Q: How does a nanobody grip a site where hydrophobic helix residues lie among charged ones, beside a strand with free backbone hydrogen-bonding groups? The target is an AsnC family transcriptional regulator from Alphaproteobacteria.

Target sequence: MSERDHPGRDPRAADNRDLDNRAPDNSDRDNRGLDPHDRRLLALVQRNNRRSHDALAAELNLSASAVRRRLKRLRDEGVIVGDVSIVEPGRRMVTVITSIRLLRETHAVYEAFKRRMRDSNAVAQCYTVSGEADFIVIAHFDDLKRYEEWIDRYILTDDAVQRSETNIVYSRVKYETAVSV

Starting nanobody: EVQLLESGGGLVQPGGSLRLSCAASGFIFEIFAMSWVRQAPGKGPEWVSGITLAGGSTYYADSVQGRFTISRDNSKNTLYLQMNSLRAEDTAVYYCARVSIYYENGKLVLGRIYSRGQGTLVTVSS

Predicted starting complex, target first:
Amino acid sequence: MSERDHPGRDPRAADNRDLDNRAPDNSDRDNRGLDPHDRRLLALVQRNNRRSHDALAAELNLSASAVRRRLKRLRDEGVIVGDVSIVEPGRRMVTVITSIRLLRETHAVYEAFKRRMRDSNAVAQCYTVSGEADFIVIAHFDDLKRYEEWIDRYILTDDAVQRSETNIVYSRVKYETAVSV
Amino acid sequence: EVQLLESGGGLVQPGGSLRLSCAASGFIFEIFAMSWVRQAPGKGPEWVSGITLAGGSTYYADSVQGRFTISRDNSKNTLYLQMNSLRAEDTAVYYCARVSIYYENGKLVLGRIYSRGQGTLVTVSS
């Protein structure tokens, strides 16, 4: 129990210790500097980011201010990179997965392609991959006509692209954003 | 079950025209590229034409370029081949095919056949 316990709203404050000042043992930090409380907090917020700081604090046995400080640090350090809602797409939305092989394998060619993908509003994900393809691109469109305009504009006009092959998604079997921490 | 049902074949004189149709069912038609493949007596199959998902790009074998026109109507799940200026060497069974495509150096390439119909016979003879 911490000596600088913030005696908050616990009716049993007779055991009054400063929970906010009890630091976890730093030897428990992983290679990203995350302690066990950080890892538990990340697991919870990846599943439901609408819980109040008070609710998170109660589950983690931390003060609300400790939760607030940890979340701020995790965001400032880039561990939490965003907070978003996940929506069910409309029936007409088209999702494509496009495999790309570049003609030349130089750093400059790869970086130019990465920039084109970052600049495209339709592209949701773009990965460098091992194997026969150099990139896997995931993009969403309102319809197939918009997809065909996109492939022409962003892929077919790029002289560095040797080969592209697109698969149209027709069912989303599983979609998960959470990762183990 | 995937079904591709060709129609519109028949006997026609050289220089004549025919329009082939292919009714598709059992799959999401608009997300697949489609092709016409023909097989003449005693020969192997030959790509005739291909078309992309929304119809924005087409492919034609050199032997039919300028004479044949592929089209599709995704609202009716139907593929078409308009054949003009027919020649004796166009005599074959014509198959509707569901195919893969990719682009190589910016050009449309027909890949593999996932399924094809039973075909419709076109005979060009005096």

A: At the start, the binder's CDR1 and CDR2 loops cover target Leu144, Ile168 and Tyr170, CDR2 hydrogen-bonds to target Glu148, and CDR3 pairs with the strand. Numbering is sequential along each chain. Every structure and outcome here is a computed prediction, untested by experiment.

Q: Does Tyr103→Asp in CDR3 strengthen binding?

A: No, predicted binding gets far weaker. The tyrosine rests against target Leu156 and makes a backbone hydrogen bond with Ser164. With aspartate the binder cannot be placed reliably, so a poor match between charge and hydrophobic surface is only an inference.

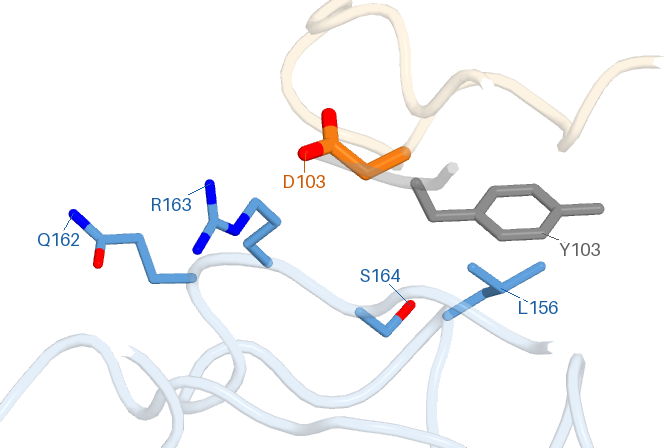
Tyr103→Asp near target Leu156 and Ser164, with the old side chain gray, the new one orange and target residues blue. The close-ups each come from a single predicted structure, whose polar contacts are dashed; the text goes by what most predictions agree on, which may be fewer bonds.

Q: Consider Leu53→Met in CDR2. Does it raise, lower or preserve binding?

A: It raises predicted binding and is carried forward. Methionine keeps leucine's contacts with target Leu144 and Ile168, and its backbone gains a hydrogen bond to Glu148. The flexible, unbranched side chain may let the loop settle more favorably.

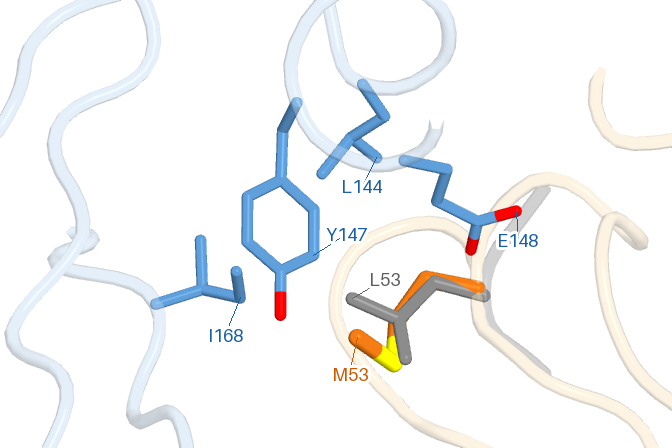
Leu53→Met with target Leu144, Tyr147, Glu148 and Ile168.

Q: After Glu104→Asn in CDR3, does binding go down?

A: No, it is predicted to stay level with the best design so far, so Glu104 remains. Either residue only grazes target Gln162 and Arg163, which suggests the charge contributes little.

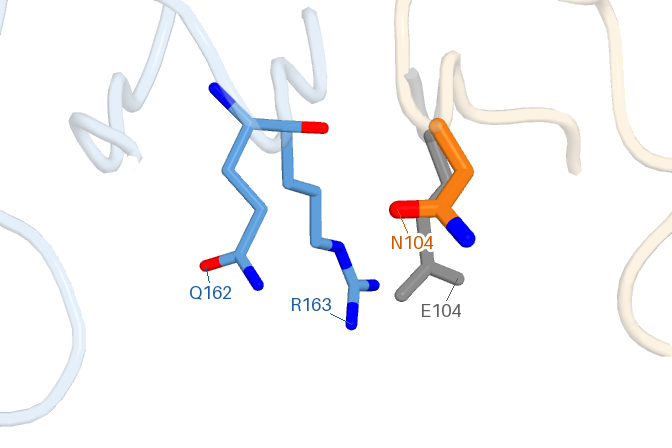
Glu104→Asn beside target Gln162 and Arg163.

Q: Does Ser57→Met in CDR2 strengthen binding?

A: No, modelled binding stays about the same. Serine lightly touches target Glu148, whereas methionine reaches Leu156. That hydrophobic contact brings no clear benefit, and the candidate is set aside.

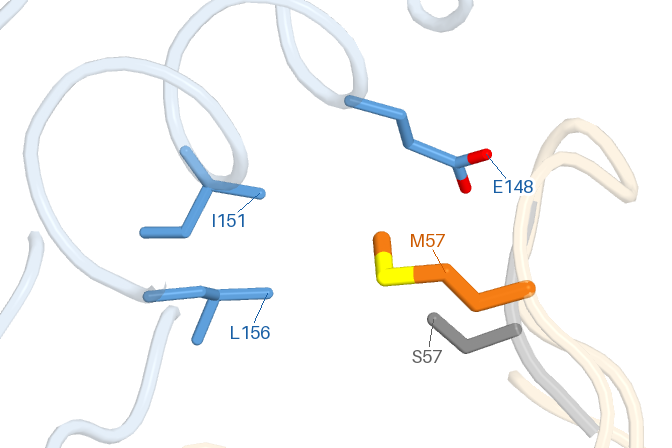
Ser57→Met with target Glu148, Ile151 and Leu156.

Q: Consider Thr52→His + Tyr102→Phe, in CDR2 and CDR3. What happens to binding?

A: Predicted binding falls. Histidine lies against target Tyr147 but gives up threonine's hydrogen bond to Glu148. Binder Met53 and Ala54 also lose their backbone bonds to that glutamate, and Met53 leaves target Leu144. Phenylalanine keeps tyrosine's contacts with target Arg163 and Glu165, so histidine is the likelier cause, though neither mutation is isolated.

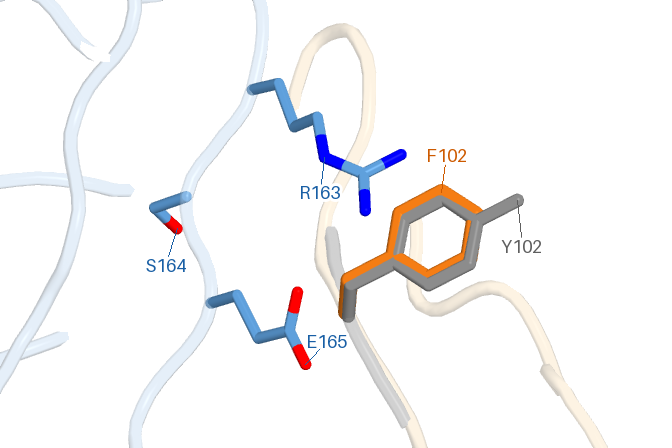
Tyr102→Phe beside target Arg163, Ser164 and Glu165.

Q: After Ile31→Tyr + Tyr103→His, does binding drop?

A: No, it stays level in the prediction, and neither is kept. In CDR1, Tyr31 adds target Leu144 to isoleucine's contacts with Ile168 and Tyr170. His103 retains both the contact with target Leu156 and the backbone bond with Ser164, so another ring seems acceptable there, at least in this pairing.

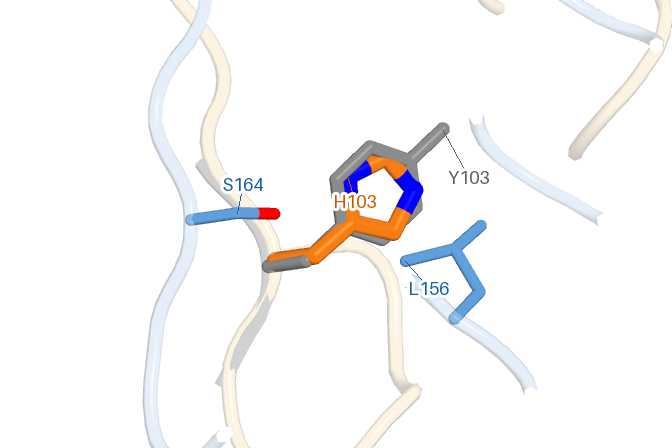
Tyr103→His with target Leu156 and Ser164.

Q: Does Gly55→Ala in CDR2 make binding stronger?

A: No, computed binding is about the same, and glycine stays. Both residues only brush target Glu148, so the added methyl group apparently finds little to grip.

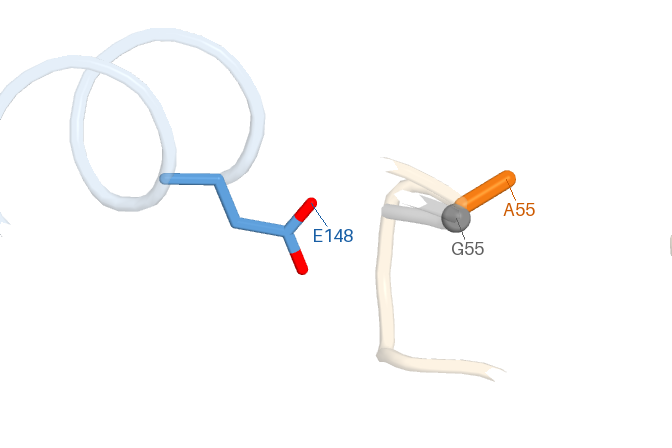
Gly55→Ala near target Glu148.

Q: Take Gly56→Leu + Ser57→Met. Does the pair raise, lower or preserve binding?

A: It raises predicted binding, and both join Met53 in the best design so far. Leu56 keeps glycine's backbone bond to target Glu148 and now lies against Lys145, Glu148 and Glu149, whose side chains offer nonpolar carbons below their charged tips. Met57 also presses on target Glu148, while binder Met53 loses contact with target Leu144. Since Met57 alone changes little, the gain probably needs Leu56, by itself or with its neighbor.

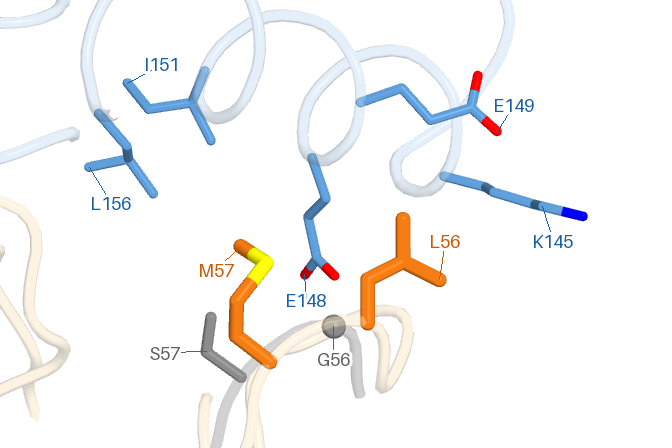
Gly56→Leu + Ser57→Met with target Lys145, Glu148, Glu149, Ile151 and Leu156.

Q: After Thr52→Ala + Ala54→Gly, does binding go down?

A: Yes, it is predicted to. Position 52 loses its hydroxyl and its hydrogen bond to target Glu148. Gly54 keeps its backbone bond but loses alanine's packing against target Leu144, Lys145 and Glu148. Binder Leu56 and Met57 also shed contacts, although Met53 regains target Leu144. Either truncation could be responsible.

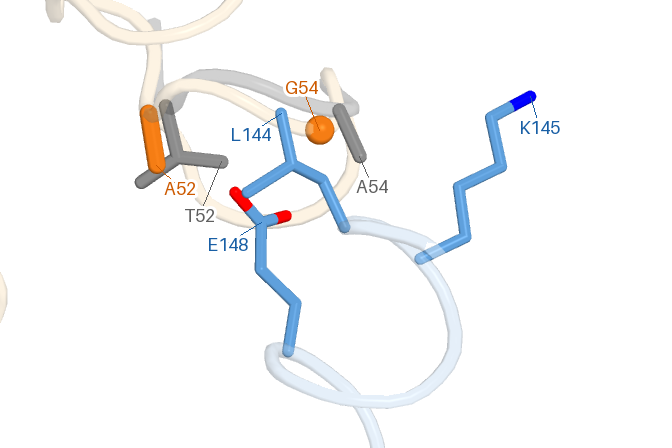
Thr52→Ala + Ala54→Gly with target Leu144, Lys145 and Glu148.

Q: Does Gly55→Arg strengthen binding?

A: No, modelled binding weakens. In the best design so far, the Gly55 backbone hydrogen-bonds to target Glu148, but arginine hardly touches it despite the opposite charge. Binder Met57 shifts from target Glu148 to Asp152, and binder Ile28 gains contact with target Tyr170. As alanine is tolerated in an earlier candidate, arginine's bulk may be what disturbs the loop.

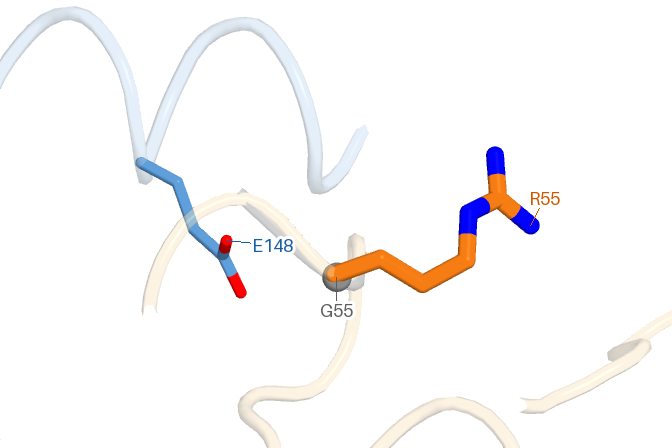
Gly55→Arg near target Glu148.

Q: Consider Met57→Asn. Does binding rise, fall or hold?

A: It holds in the prediction, and Met57 stays. Packing against target Glu148 gives way to a hydrogen bond with Asp152, apparently an even trade.

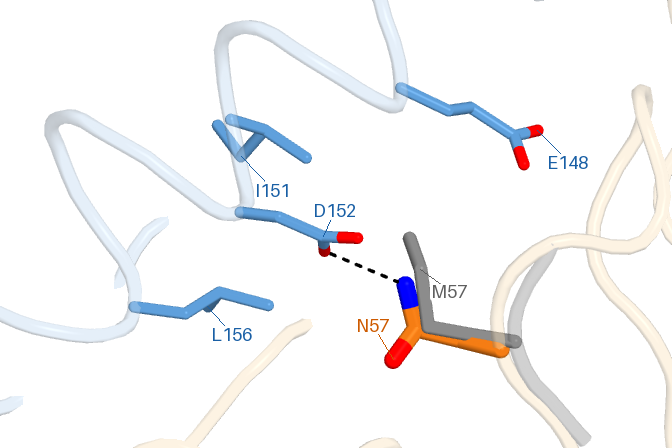
Met57→Asn with target Glu148, Ile151, Asp152 and Leu156.

Q: After Glu30→Asp + Met53→Pro, is binding weaker?

A: Yes, computed binding goes down. Either acid at CDR1 position 30 only skims target Leu144. Proline still touches target Ile168, but it has no backbone NH to donate, and the bond to Glu148 disappears. Binder Leu56 also loses target Glu149, while Met57 gains target Leu156. Proline is the more plausible cause, though the pair leaves that unproven.

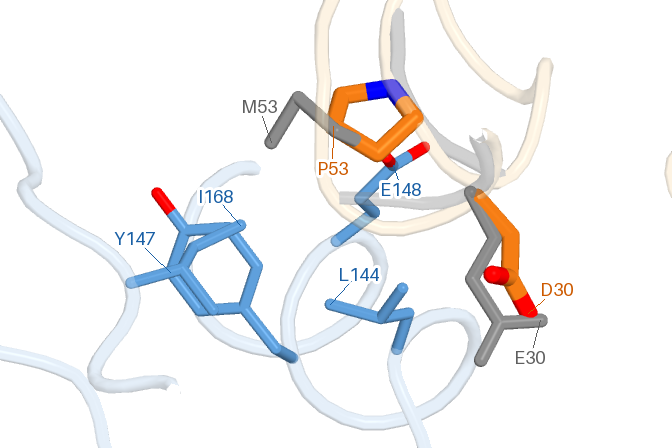
Glu30→Asp + Met53→Pro with target Leu144, Tyr147, Glu148 and Ile168.

Q: Does Tyr103→Ala improve binding?

A: No, predicted binding gets far weaker. The backbone bond with target Ser164 survives, but the contact with Leu156 vanishes, and binder Leu56 loses target Glu149. Together with the aspartate and histidine candidates, this suggests that position 103 needs a ring's packing as well as strand pairing.

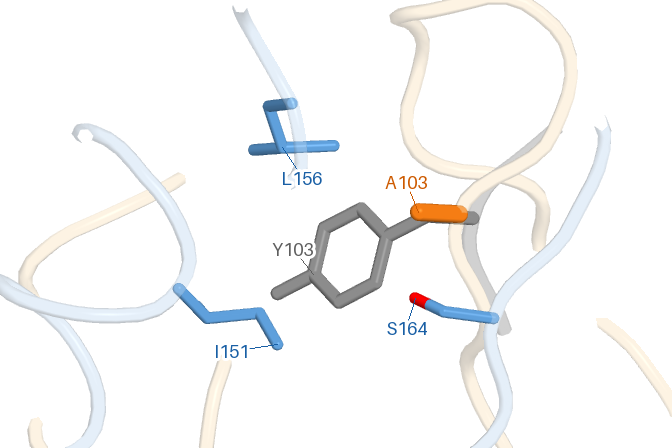
Tyr103→Ala with target Ile151, Leu156 and Ser164.

Q: Consider Ala54→Leu + Glu104→Asp. Which way does binding go, if either?

A: Modelled binding falls. Leu54 keeps alanine's contacts, and Asp104 sits more closely against target Arg163. Binder Met53 gains packing against target Tyr147 and Glu148, and binder Ile101 gains a backbone bond with target Thr166. However, binder Leu56 loses its bond to target Glu148 and its contacts with Lys145 and Glu149. The larger residue at 54 may displace that part of CDR2, but the two mutations cannot be separated.

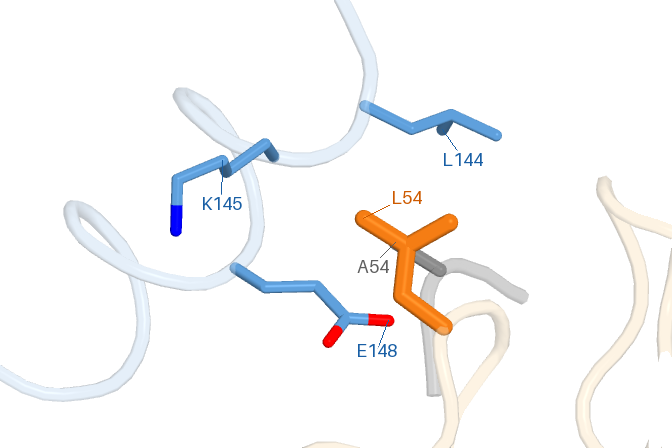
Ala54→Leu with target Leu144, Lys145 and Glu148.

Q: After Leu56→Ser, does binding go down?

A: No, it is expected to stay level, and Leu56 remains. Serine gives up target Lys145 and Glu149, but keeps the packing and backbone bond with Glu148 and adds a side-chain hydrogen bond to it. Polar bonding seems able to replace leucine's broader contact.

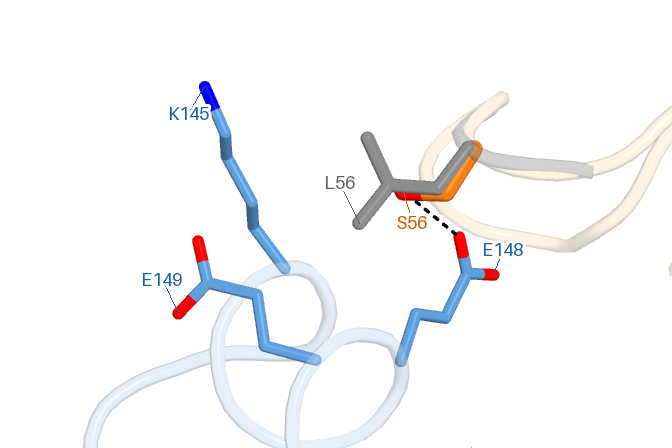
Leu56→Ser with target Lys145, Glu148 and Glu149.

Q: Does Asn105→Met in CDR3 strengthen binding?

A: Yes, predicted binding strengthens, and the mutation is kept. Methionine preserves the backbone bond with target Gln162 and adds packing against that residue and the target's Leu103. Binder Met53 also regains target Leu144, and binder Tyr103 reaches target Ile151. A longer nonpolar side chain probably covers surface that asparagine leaves unused.

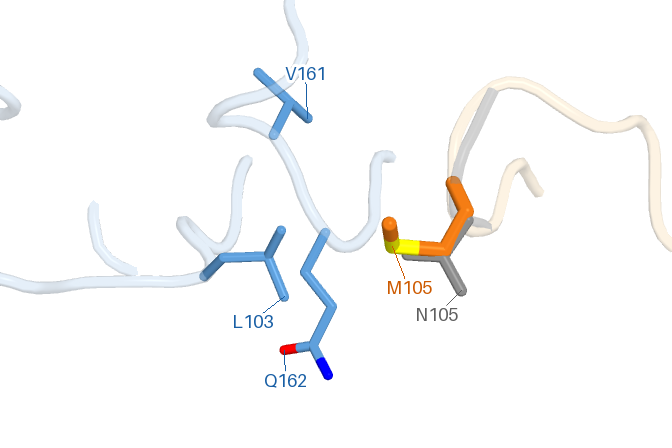
Asn105→Met with target Leu103, Val161 and Gln162.

Q: Consider Met53→Lys. Does it raise, lower or preserve binding?

A: It lowers predicted binding sharply. Lysine keeps the contacts with target Leu144 and Ile168 and the backbone bond to Glu148, losing only Tyr147. That hardly explains so large a drop. The cost of placing a charge among hydrophobic residues is a reasonable inference.

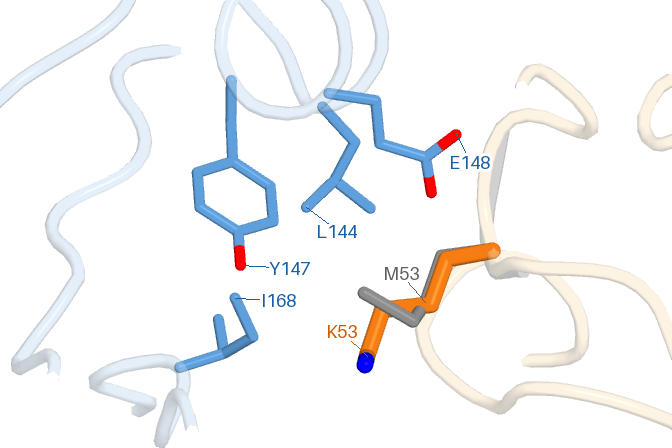
Met53→Lys with target Leu144, Tyr147, Glu148 and Ile168.

Q: Which design is best overall?

A: The one carrying Leu53→Met + Gly56→Leu + Ser57→Met + Asn105→Met. It is predicted to bind far better than the start, with a confidently modelled interface.

Final sequence: EVQLLESGGGLVQPGGSLRLSCAASGFIFEIFAMSWVRQAPGKGPEWVSGITMAGLMTYYADSVQGRFTISRDNSKNTLYLQMNSLRAEDTAVYYCARVSIYYEMGKLVLGRIYSRGQGTLVTVSS

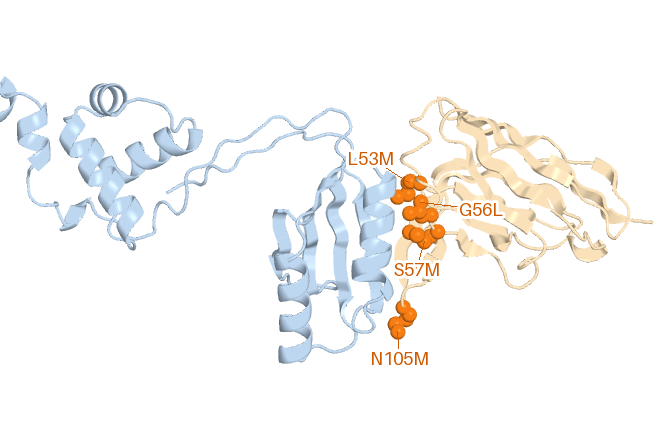
The whole final complex, with the target pale blue, the binder pale orange and side chains that differ from the start as orange spheres.

Q: What does this target want from a binder?

A: The predictions favor a CDR2 that surrounds target Glu148 with hydrogen bonds, from Thr52 and the backbone of positions 53 to 56. They favor flexible, uncharged methionine at 53, against target Leu144, Tyr147 and Ile168, followed by small residues: alanine at 54 and glycine at 55. Position 56 accepts leucine or serine, and 57 is permissive.

In CDR3, they favor backbone pairing with target Gln162 and Ser164, supported by a ring at binder position 103 over target Ile151 and Leu156, and by methionine at 105 against the target's Leu103. Binder Tyr102 lies along target Arg163 and Glu165, while binder Ile31 and Phe32 cover target Tyr170.

The predictions argue against lysine at 53, arginine at 55, and alanine or aspartate at 103. Less certainly, because the evidence comes from paired mutations, they also argue against proline at 53 and against resizing 52 or 54, since each such candidate loses hydrogen bonding to target Glu148.